# Tuning a helical minibinder against FliS

The starting design was a 65-residue minibinder that laid two helices across FliS, a flagellar secretion chaperone from Thermodesulfobium. No binding measurements enter this account; every structure and outcome is a prediction.

Target sequence: MKEEKIVSYGSQVYKTNELETSPPWKIVIMSYEAIIKNLKIAKESIKNKDLFTKSKSISKAQMIIFTLISMLDQNQDKEIVGSLSSLYFYYVKELTLANAENSVERIDNIISLVKALKESWEEAFLKMGLLVK

Starting binder: MSEFLEALIAAFEGQIEEIREIKEKRRESGDPDAEEVIARLEEAEEASREGLDLTKERAEEEARQ

Computed backbone of the complex, before any changes:
């Protein structure tokens, strides 16, 4: 269910055996990539004065973040999960402000933070032998 | 779980470093409206530090068992 939502925001919905071939951590990395992609579209849309595309792209990024929050809860320590969820909620709030203010700076800040998060996860998993380049 | 804890430690450490870099750049820019943006970044840094501390404590507990 959650994997289908992530895929539907970044690619077409795929309902066959597709979900069984992606580990949960890889889906998280793909989600970060989709967030960054949509935020870059939003920045370009502000420059082009295309406010509809800006709002749509920011909303898509926020929906992906909410999906990440919903993925955290089931088999994880709730205090630790709560801390990461608080960070994700911070991103959502900043993006709401960025949308209201047409703020490229707030969008850039969130892109930088999500990139850092993605890189930290990738580096950790490579060190543990879970990723192959 | 210990693989998840190690990754989460790295994630929170990376967040703290990136937030500090963004705050430093914003302060150096001389922009007069920096205070609100920096204050919100400090909220994110505090949340990340709390998460880091909790995750390290859990990882240390697992290592003792």
């Amino acid at each position: 269910m959650k994997e289908e939502k992530i895929v539907s925001y970044g690619s077409q919905v795929y309902k066959t055996n597709e979900l069984e071939t992606s580990p949960p951590w890889k889906i998280v990395i793909m989600s970060y990539e989709a967030i960054i992609k949509n935020l870059k579209i939003a920045k370009e849309s502000i420059k082009n004065k295309d406010l509809f595309t800006k709002s749509k792209s920011i909303s898509k990024a926020q929906m992906i973040i909410f999906t990440l929050i919903s993925m955290l809860d089931q088999n994880q320590d709730k205090e630790i999960v709560g801390s990461l969820s608080s960070l994700y909620f911070y991103y959502v709030k900043e993006l709401t402000l960025a949308n209201a203010e047409n703020s490229v700076e707030r969008i850039d800040n969130i892109i930088s933070l999500v990139k850092a998060l993605k890189e930290s996860w990738e580096e950790a998993f490579l060190k543990m032998g879970l990723l192959v380049k | 779980m210990s693989e998840f804890l190690e990754a989460l430690i790295a994630a929170f450490e990376g967040q703290i470093e990136e937030i500090r870099e963004i705050k430093e750049k914003r302060r150096e820019s001389g922009d007069p409206d920096a205070e609100e943006v920096i204050a919100r970044l400090e909220e994110a840094e505090e949340a990340s530090r709390e998460g880091l501390d909790l995750t390290k404590e859990r990882a240390e507990e697992e290592a003792r068992q």

The binder's first helix ran along the target's L84, L87, L113, L117 and W121, with binder Q15 hydrogen bonding in the middle. The second helix crossed target Y90 and formed salt bridges with target D77, E94 and R106. A script chose the substitutions, applying each set to the baseline, the best design up to that point.

## 1. Q15V/R58K

The predicted consequence of Q15V/R58K was much weaker binding. Binder Q15 had hydrogen bonded to target Y91 and the L113 backbone, which a valine side chain cannot do, while binder R58 had paired with target D77. The variant could not be placed reliably, and neither substitution can be blamed alone.

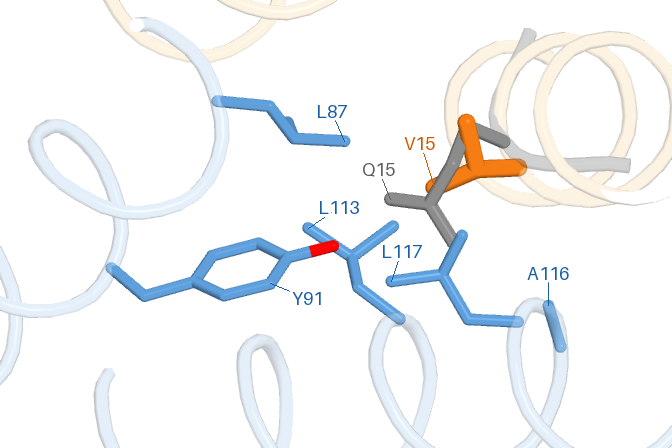
Q15V beside target L87, Y91 and L113, with the old side chain gray, the new one orange and target residues blue. Only one of the repeated predictions is pictured each time, with dashes for its possible hydrogen bonds; only those that persist from model to model count as bonds in the text.

## 2. A10W/I19L

Modeling suggested that with A10W/I19L the binder lost affinity. The tryptophan kept alanine's backbone hydrogen bond to target S120 and also reached E123, A124 and K127. Leucine, like isoleucine, rested against target L113. These contacts do not explain the loss.

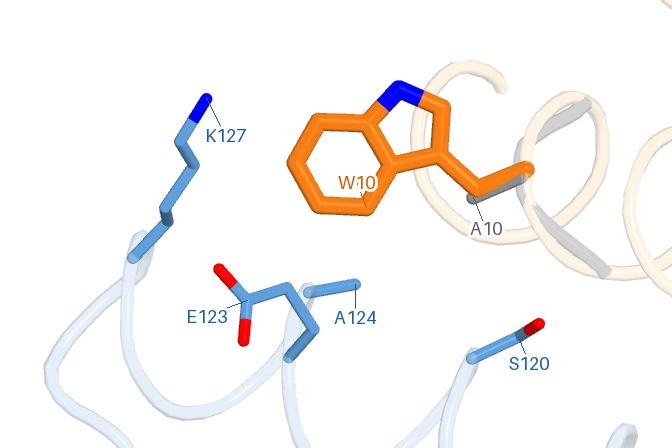
A10W with target S120, E123, A124 and K127.

## 3. E36P

E36P yielded a binder predicted to match the baseline. Proline gave up the glutamate's salt bridge to target R106 and found no lasting replacement, so that bridge probably contributed little. The starting design stayed in place.

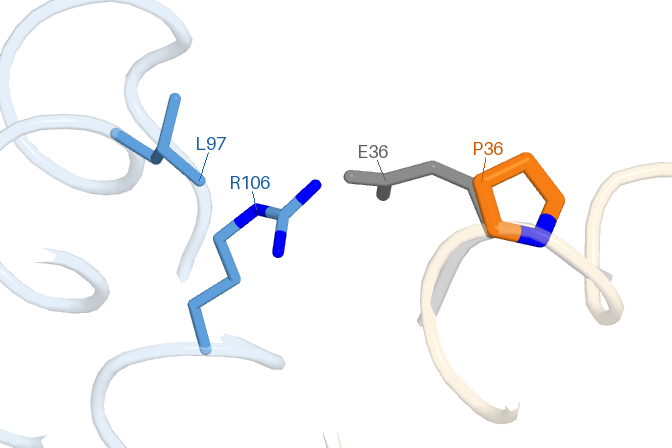
E36P near target L97 and R106.

## 4. M1Q/A11E/Q15I/I22Y

M1Q/A11E/Q15I/I22Y was flagged for a possible large loss of affinity. No dependable binding arrangement emerged. The set put a charge where binder A11 had met target W121, removed the polar tip of binder Q15, and added bulk where binder I22 had met target N109 and L113. Any of these could have hurt; binder M1 had no lasting contact to lose.

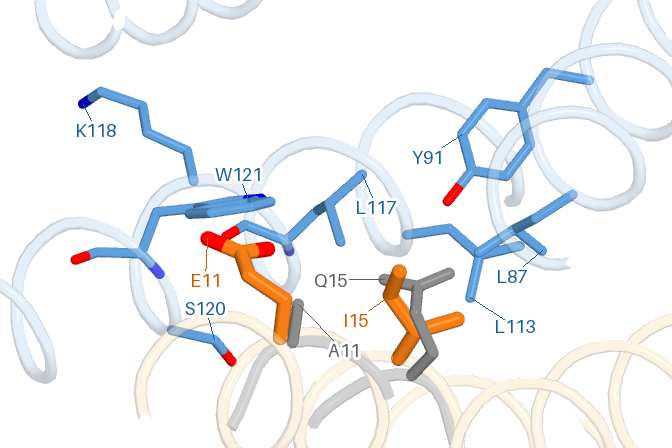
Q15I and A11E, laid onto the earlier design's pose, near target Y91, L113 and W121.

## 5. A11V/E18K

In the model, A11V/E18K seemed to help. Valine kept alanine's contact with target W121 and added S120, plausibly filling the space better. Lysine lay along target S112, L113 and A116, just as glutamate had, and the backbone of binder G51 gained a hydrogen bond to target S83. The pair became the baseline, with the credit undivided.

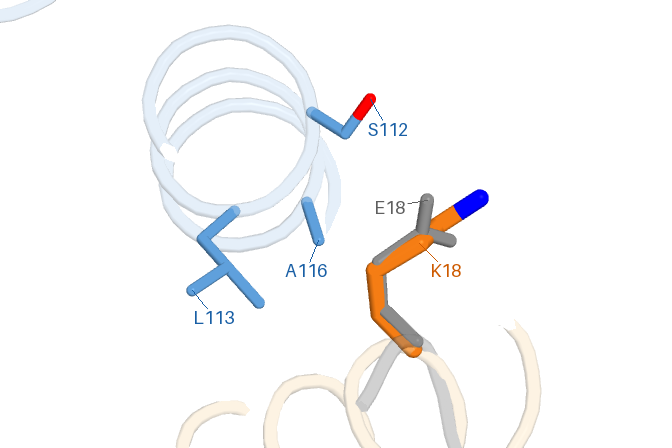
E18K against target S112, L113 and A116.

## 6. I22L

Grafting I22L onto the baseline left its predicted grip about the same. Leucine added target S112 to isoleucine's contacts with N109 and L113, while binder G51 lost its new hydrogen bond. Either aliphatic shape appeared to fit, and I22 was retained.

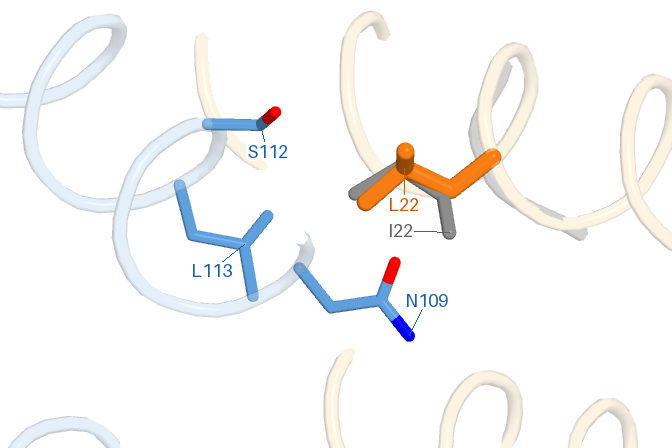
I22L with target N109, S112 and L113.

## 7. F12Y/Q15T

The computed result of F12Y/Q15T was essentially preserved binding. Tyrosine kept phenylalanine's contacts with target S83 and L84 and added hydrogen bonds to the I80 and L84 backbone. The shorter threonine touched only target L87, losing glutamine's hydrogen bonds and its contact with L117. A gain may have canceled a loss, and the baseline stood.

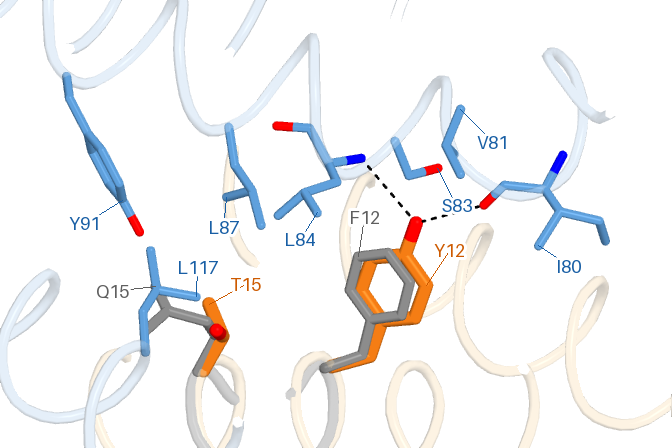
Q15T and F12Y among target I80, L84, L87 and Y91.

## 8. I22F

Modeling suggested that I22F cost the binder a great deal of affinity. The ring still met target N109 and L113, but binder K18 no longer lay against target S112, nor binder R26 against target E105. Since leucine had been tolerated, the bulkier ring may have pushed this stretch of helix away.

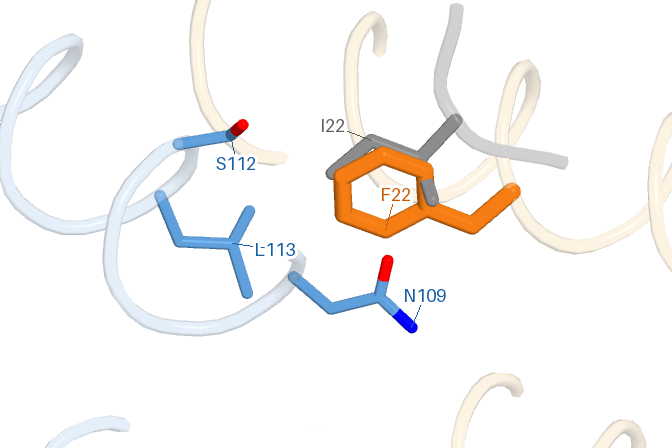
I22F beside target N109, S112 and L113.

## 9. F12Y

F12Y on its own yielded a binder predicted to be tighter. Tyrosine again hydrogen bonded to the backbone of target I80 and L84, and its contacts extended to L87. A hydroxyl on the ring appears to suit this spot, where greasy side chains lie next to accessible backbone. The result also implies that Q15T had offset the benefit in step 7. Y12 joined the baseline.

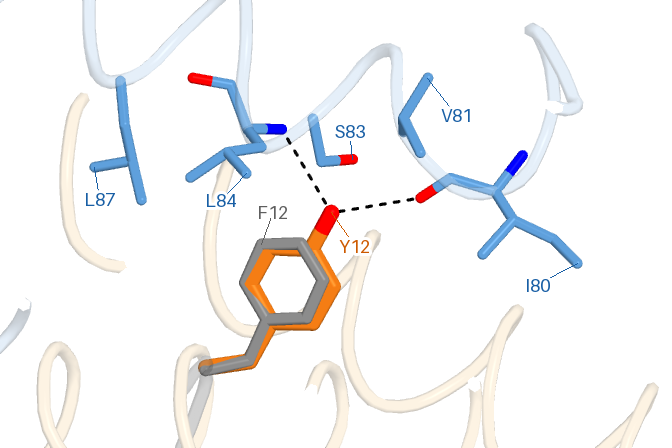
F12Y with target I80, S83, L84 and L87.

## 10. M1V/G51E

M1V/G51E raised a flag for a possible steep drop in affinity. Binder position 1 stayed out of contact. Glutamate pressed against target S83 and hydrogen bonded to it, where glycine had used only its backbone. Meanwhile, binder A47 lost a hydrogen bond to target S83, and binder Y12 lost its bond to I80. Crowding at this close approach is a plausible cause, though G51E was not tested alone.

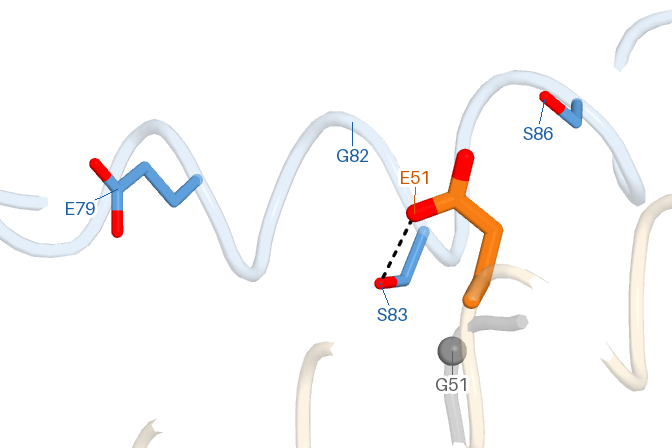
G51E near target E79, G82, S83 and S86.

## 11. I19D/I22M/E36K/G51Q

I19D/I22M/E36K/G51Q seemed to hurt predicted binding badly. The model found no convincing placement. Aspartate brought charge to the greasy contact with target L113, lysine replaced the partner of target R106 with a like charge, and glutamine added bulk beside target S83. Their effects cannot be separated from each other or from the methionine's.

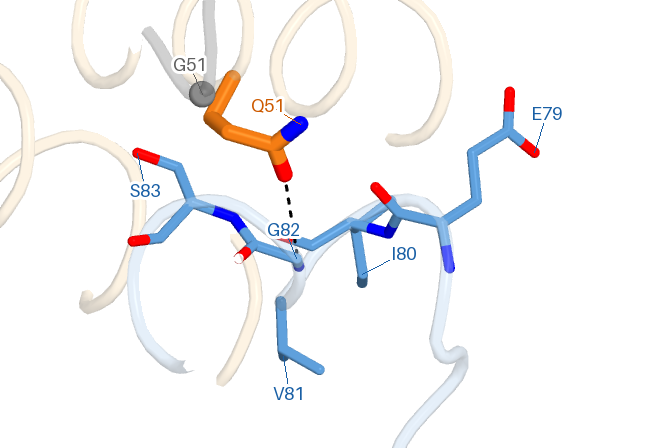
G51Q near target E79, G82 and S83.

## 12. R40F/R58N

Adding R40F/R58N to the baseline left its modeled grip roughly unchanged. Phenylalanine traded the salt bridge with target E94 for broad contact with Y90, Y91, E94, I110 and L113. Asparagine lost the bridges to target D77 and E79 and only grazed I80. New packing may have compensated for lost charge pairs, but the variant was not kept.

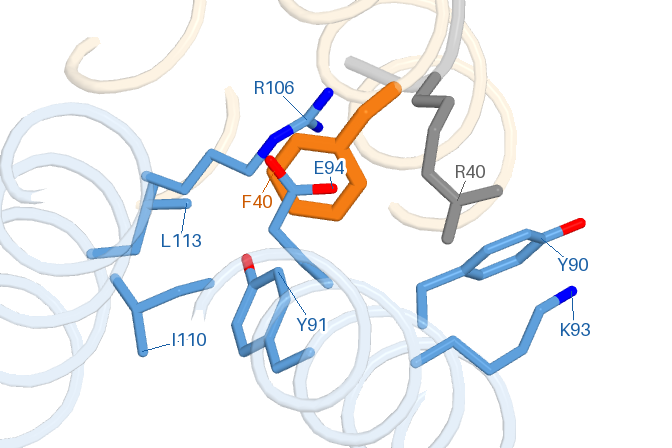
R40F among target Y90, Y91, E94, I110 and L113.

## 13. R40V

The expected consequence of R40V was weaker binding. Valine touched only target Y90, giving up arginine's contacts with E94 and L97. It offered neither a polar partner for target E94 nor phenylalanine's broad surface, which may explain the loss.

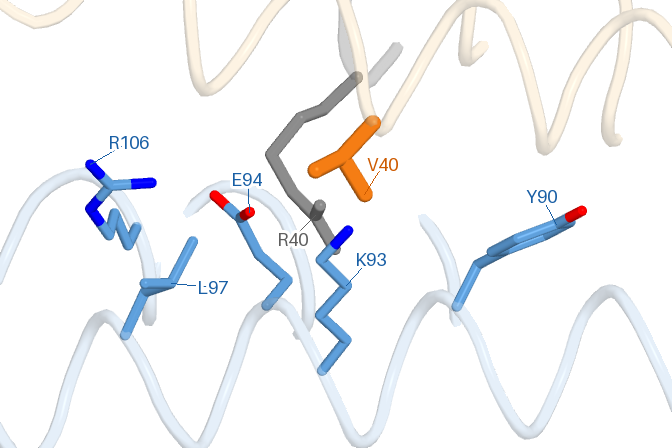
R40V near target Y90, E94 and L97.

## 14. F4M/E6P/A7K/E36Q

Modeling suggested that F4M/E6P/A7K/E36Q sharply reduced affinity. Binder position 4 switched from target V81 to W121, lysine spread beyond target W121 to A124, F125 and M128, and glutamine lost the bridge to target R106. The proline made no lasting contact but could have disturbed the first helix, and lysine's charge may have suited its greasy surroundings poorly.

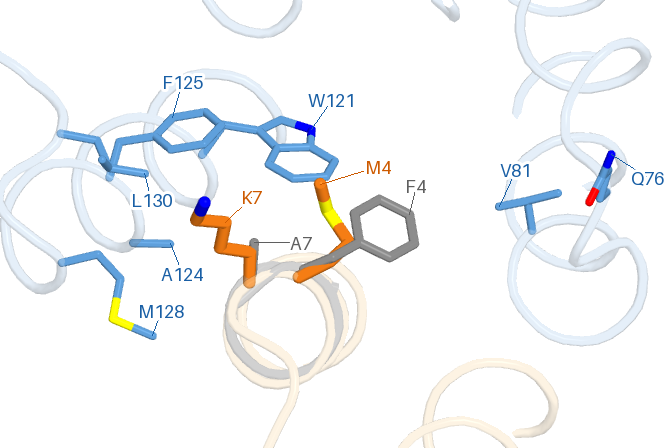
A7K and F4M around target V81, W121, F125 and M128.

## 15. V37Y/R40T

V37Y/R40T gave a binder computed to be on a par with the baseline. Valine had only brushed target R106 and N109, whereas tyrosine lay against E105 and R106 and hydrogen bonded to N109. Threonine replaced arginine's salt bridge to target E94 with a hydrogen bond. Either change might explain why this variant fared better than R40V. Neither was carried forward.

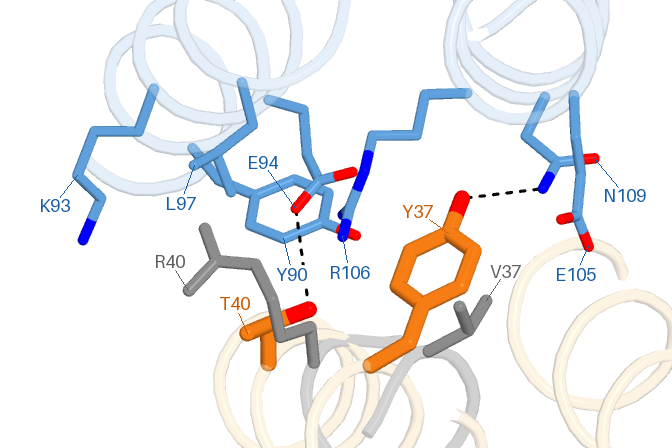
R40T and V37Y with target E94, E105, R106 and N109.

## 16. F4Y/R40S/A47I/T55S

F4Y/R40S/A47I/T55S was flagged for a possible affinity gain. Serine at binder position 40 hydrogen bonded to target Y90 and E94, and removed a positive charge from beside target R106. Isoleucine exchanged alanine's backbone hydrogen bond for side-chain contact with target S83, S86 and L87. Binder Y4 left target V81 and only skimmed M128, while binder S55 remained marginal, and binder Y12 lost its bond to target I80.

The contacts make S40 and I47 the likelier contributors, but neither was isolated. All four substitutions entered the baseline.

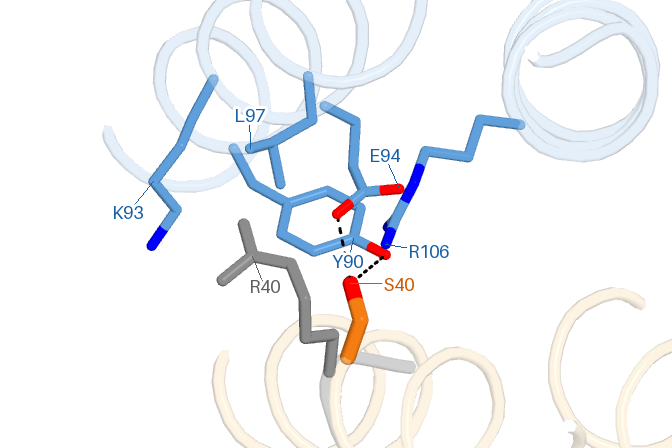
R40S beside target Y90, E94 and R106.

## 17. Q15I

Q15I seemed to hurt binding in the model. Isoleucine nestled against target L87, L113 and L117, but lost the hydrogen bonds to Y91 and the L113 backbone. Greasy contact apparently could not replace an amide that satisfied those polar groups, in keeping with the earlier variants at this position.

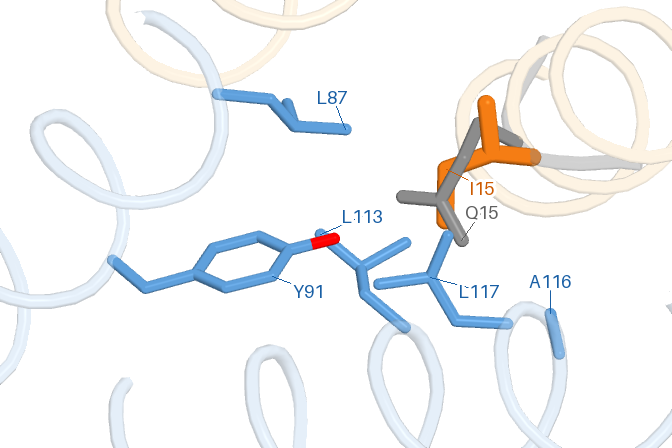
Q15I among target L87, Y91, L113 and L117.

## 18. A44G/E57R

Grafting on A44G/E57R made little difference to the predicted grip. Glycine kept only a trace of alanine's contact with target Y90, and binder position 57 had no lasting partner before or after. Contacts along the first helix shifted in both directions, and the baseline remained.

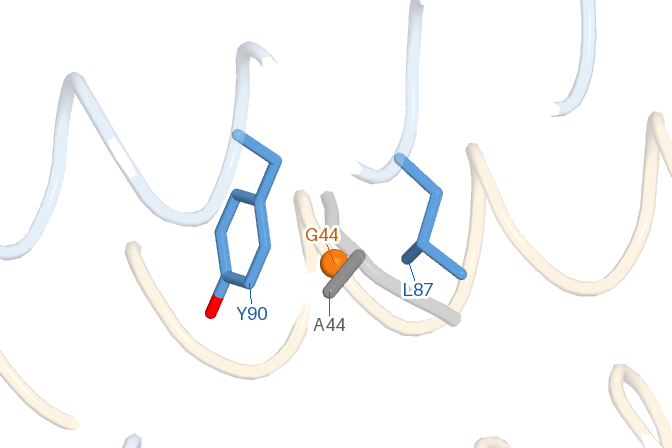
A44G near target L87 and Y90.

## 19. I22L

The modeled consequence of I22L on this newer baseline was preserved binding. As in step 6, leucine kept target N109 and L113 and added S112 without a clear benefit, so isoleucine stayed.

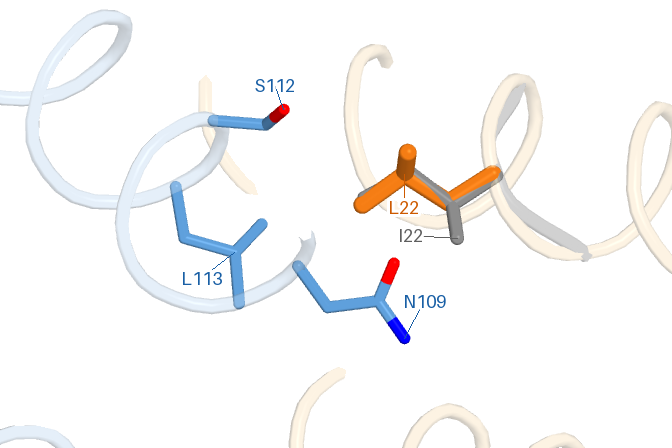
I22L alongside target N109, S112 and L113.

## The resulting design

The best design came from step 16 and carried F4Y/A11V/F12Y/E18K/R40S/A47I/T55S. Its interface was modeled with confidence, and its predicted binding was far better than that of the starting design.

Final binder: MSEYLEALIAVYEGQIEKIREIKEKRRESGDPDAEEVIASLEEAEEISREGLDLSKERAEEEARQ

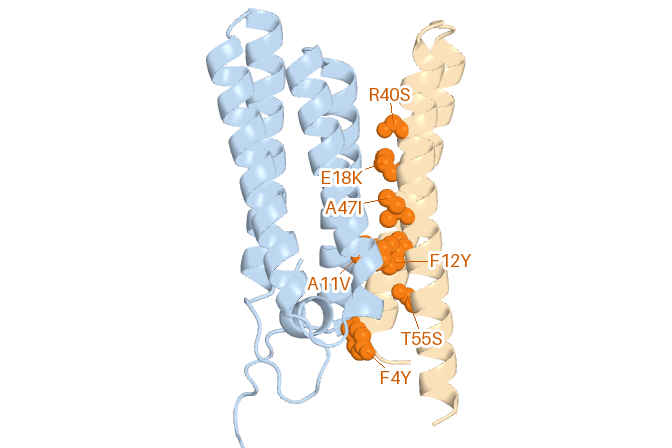
The final complex, with the target pale blue, the binder pale orange and side chains that differ from the start as orange spheres.

## What FliS wants from a binder

The predictions favor a greasy first-helix face with well-placed polar groups. The clearest preferences were tyrosine at binder position 12, reaching the target backbone around L84, and glutamine at 15, bonding to target Y91 and the L113 backbone. Binder position 22 suited isoleucine or leucine against target N109 and L113. The best design also kept small nonpolar residues at 7 and 11 against target W121, and isoleucine at 19 against L113.

On the second helix, the predictions favor a residue at binder position 40 that either bonds to target E94 or packs broadly around Y90. Serine there, with isoleucine at 47 over target S83, S86 and L87 and glycine at 51, belonged to the best combination. The salt bridge from binder E36 looked dispensable.

The predictions argue against aliphatic replacements for binder Q15, phenylalanine at 22 and valine at 40. Less certainly, because they appeared only in combinations, they also discourage long side chains at binder position 51, proline within the first helix, and charges at 7, 11 or 19.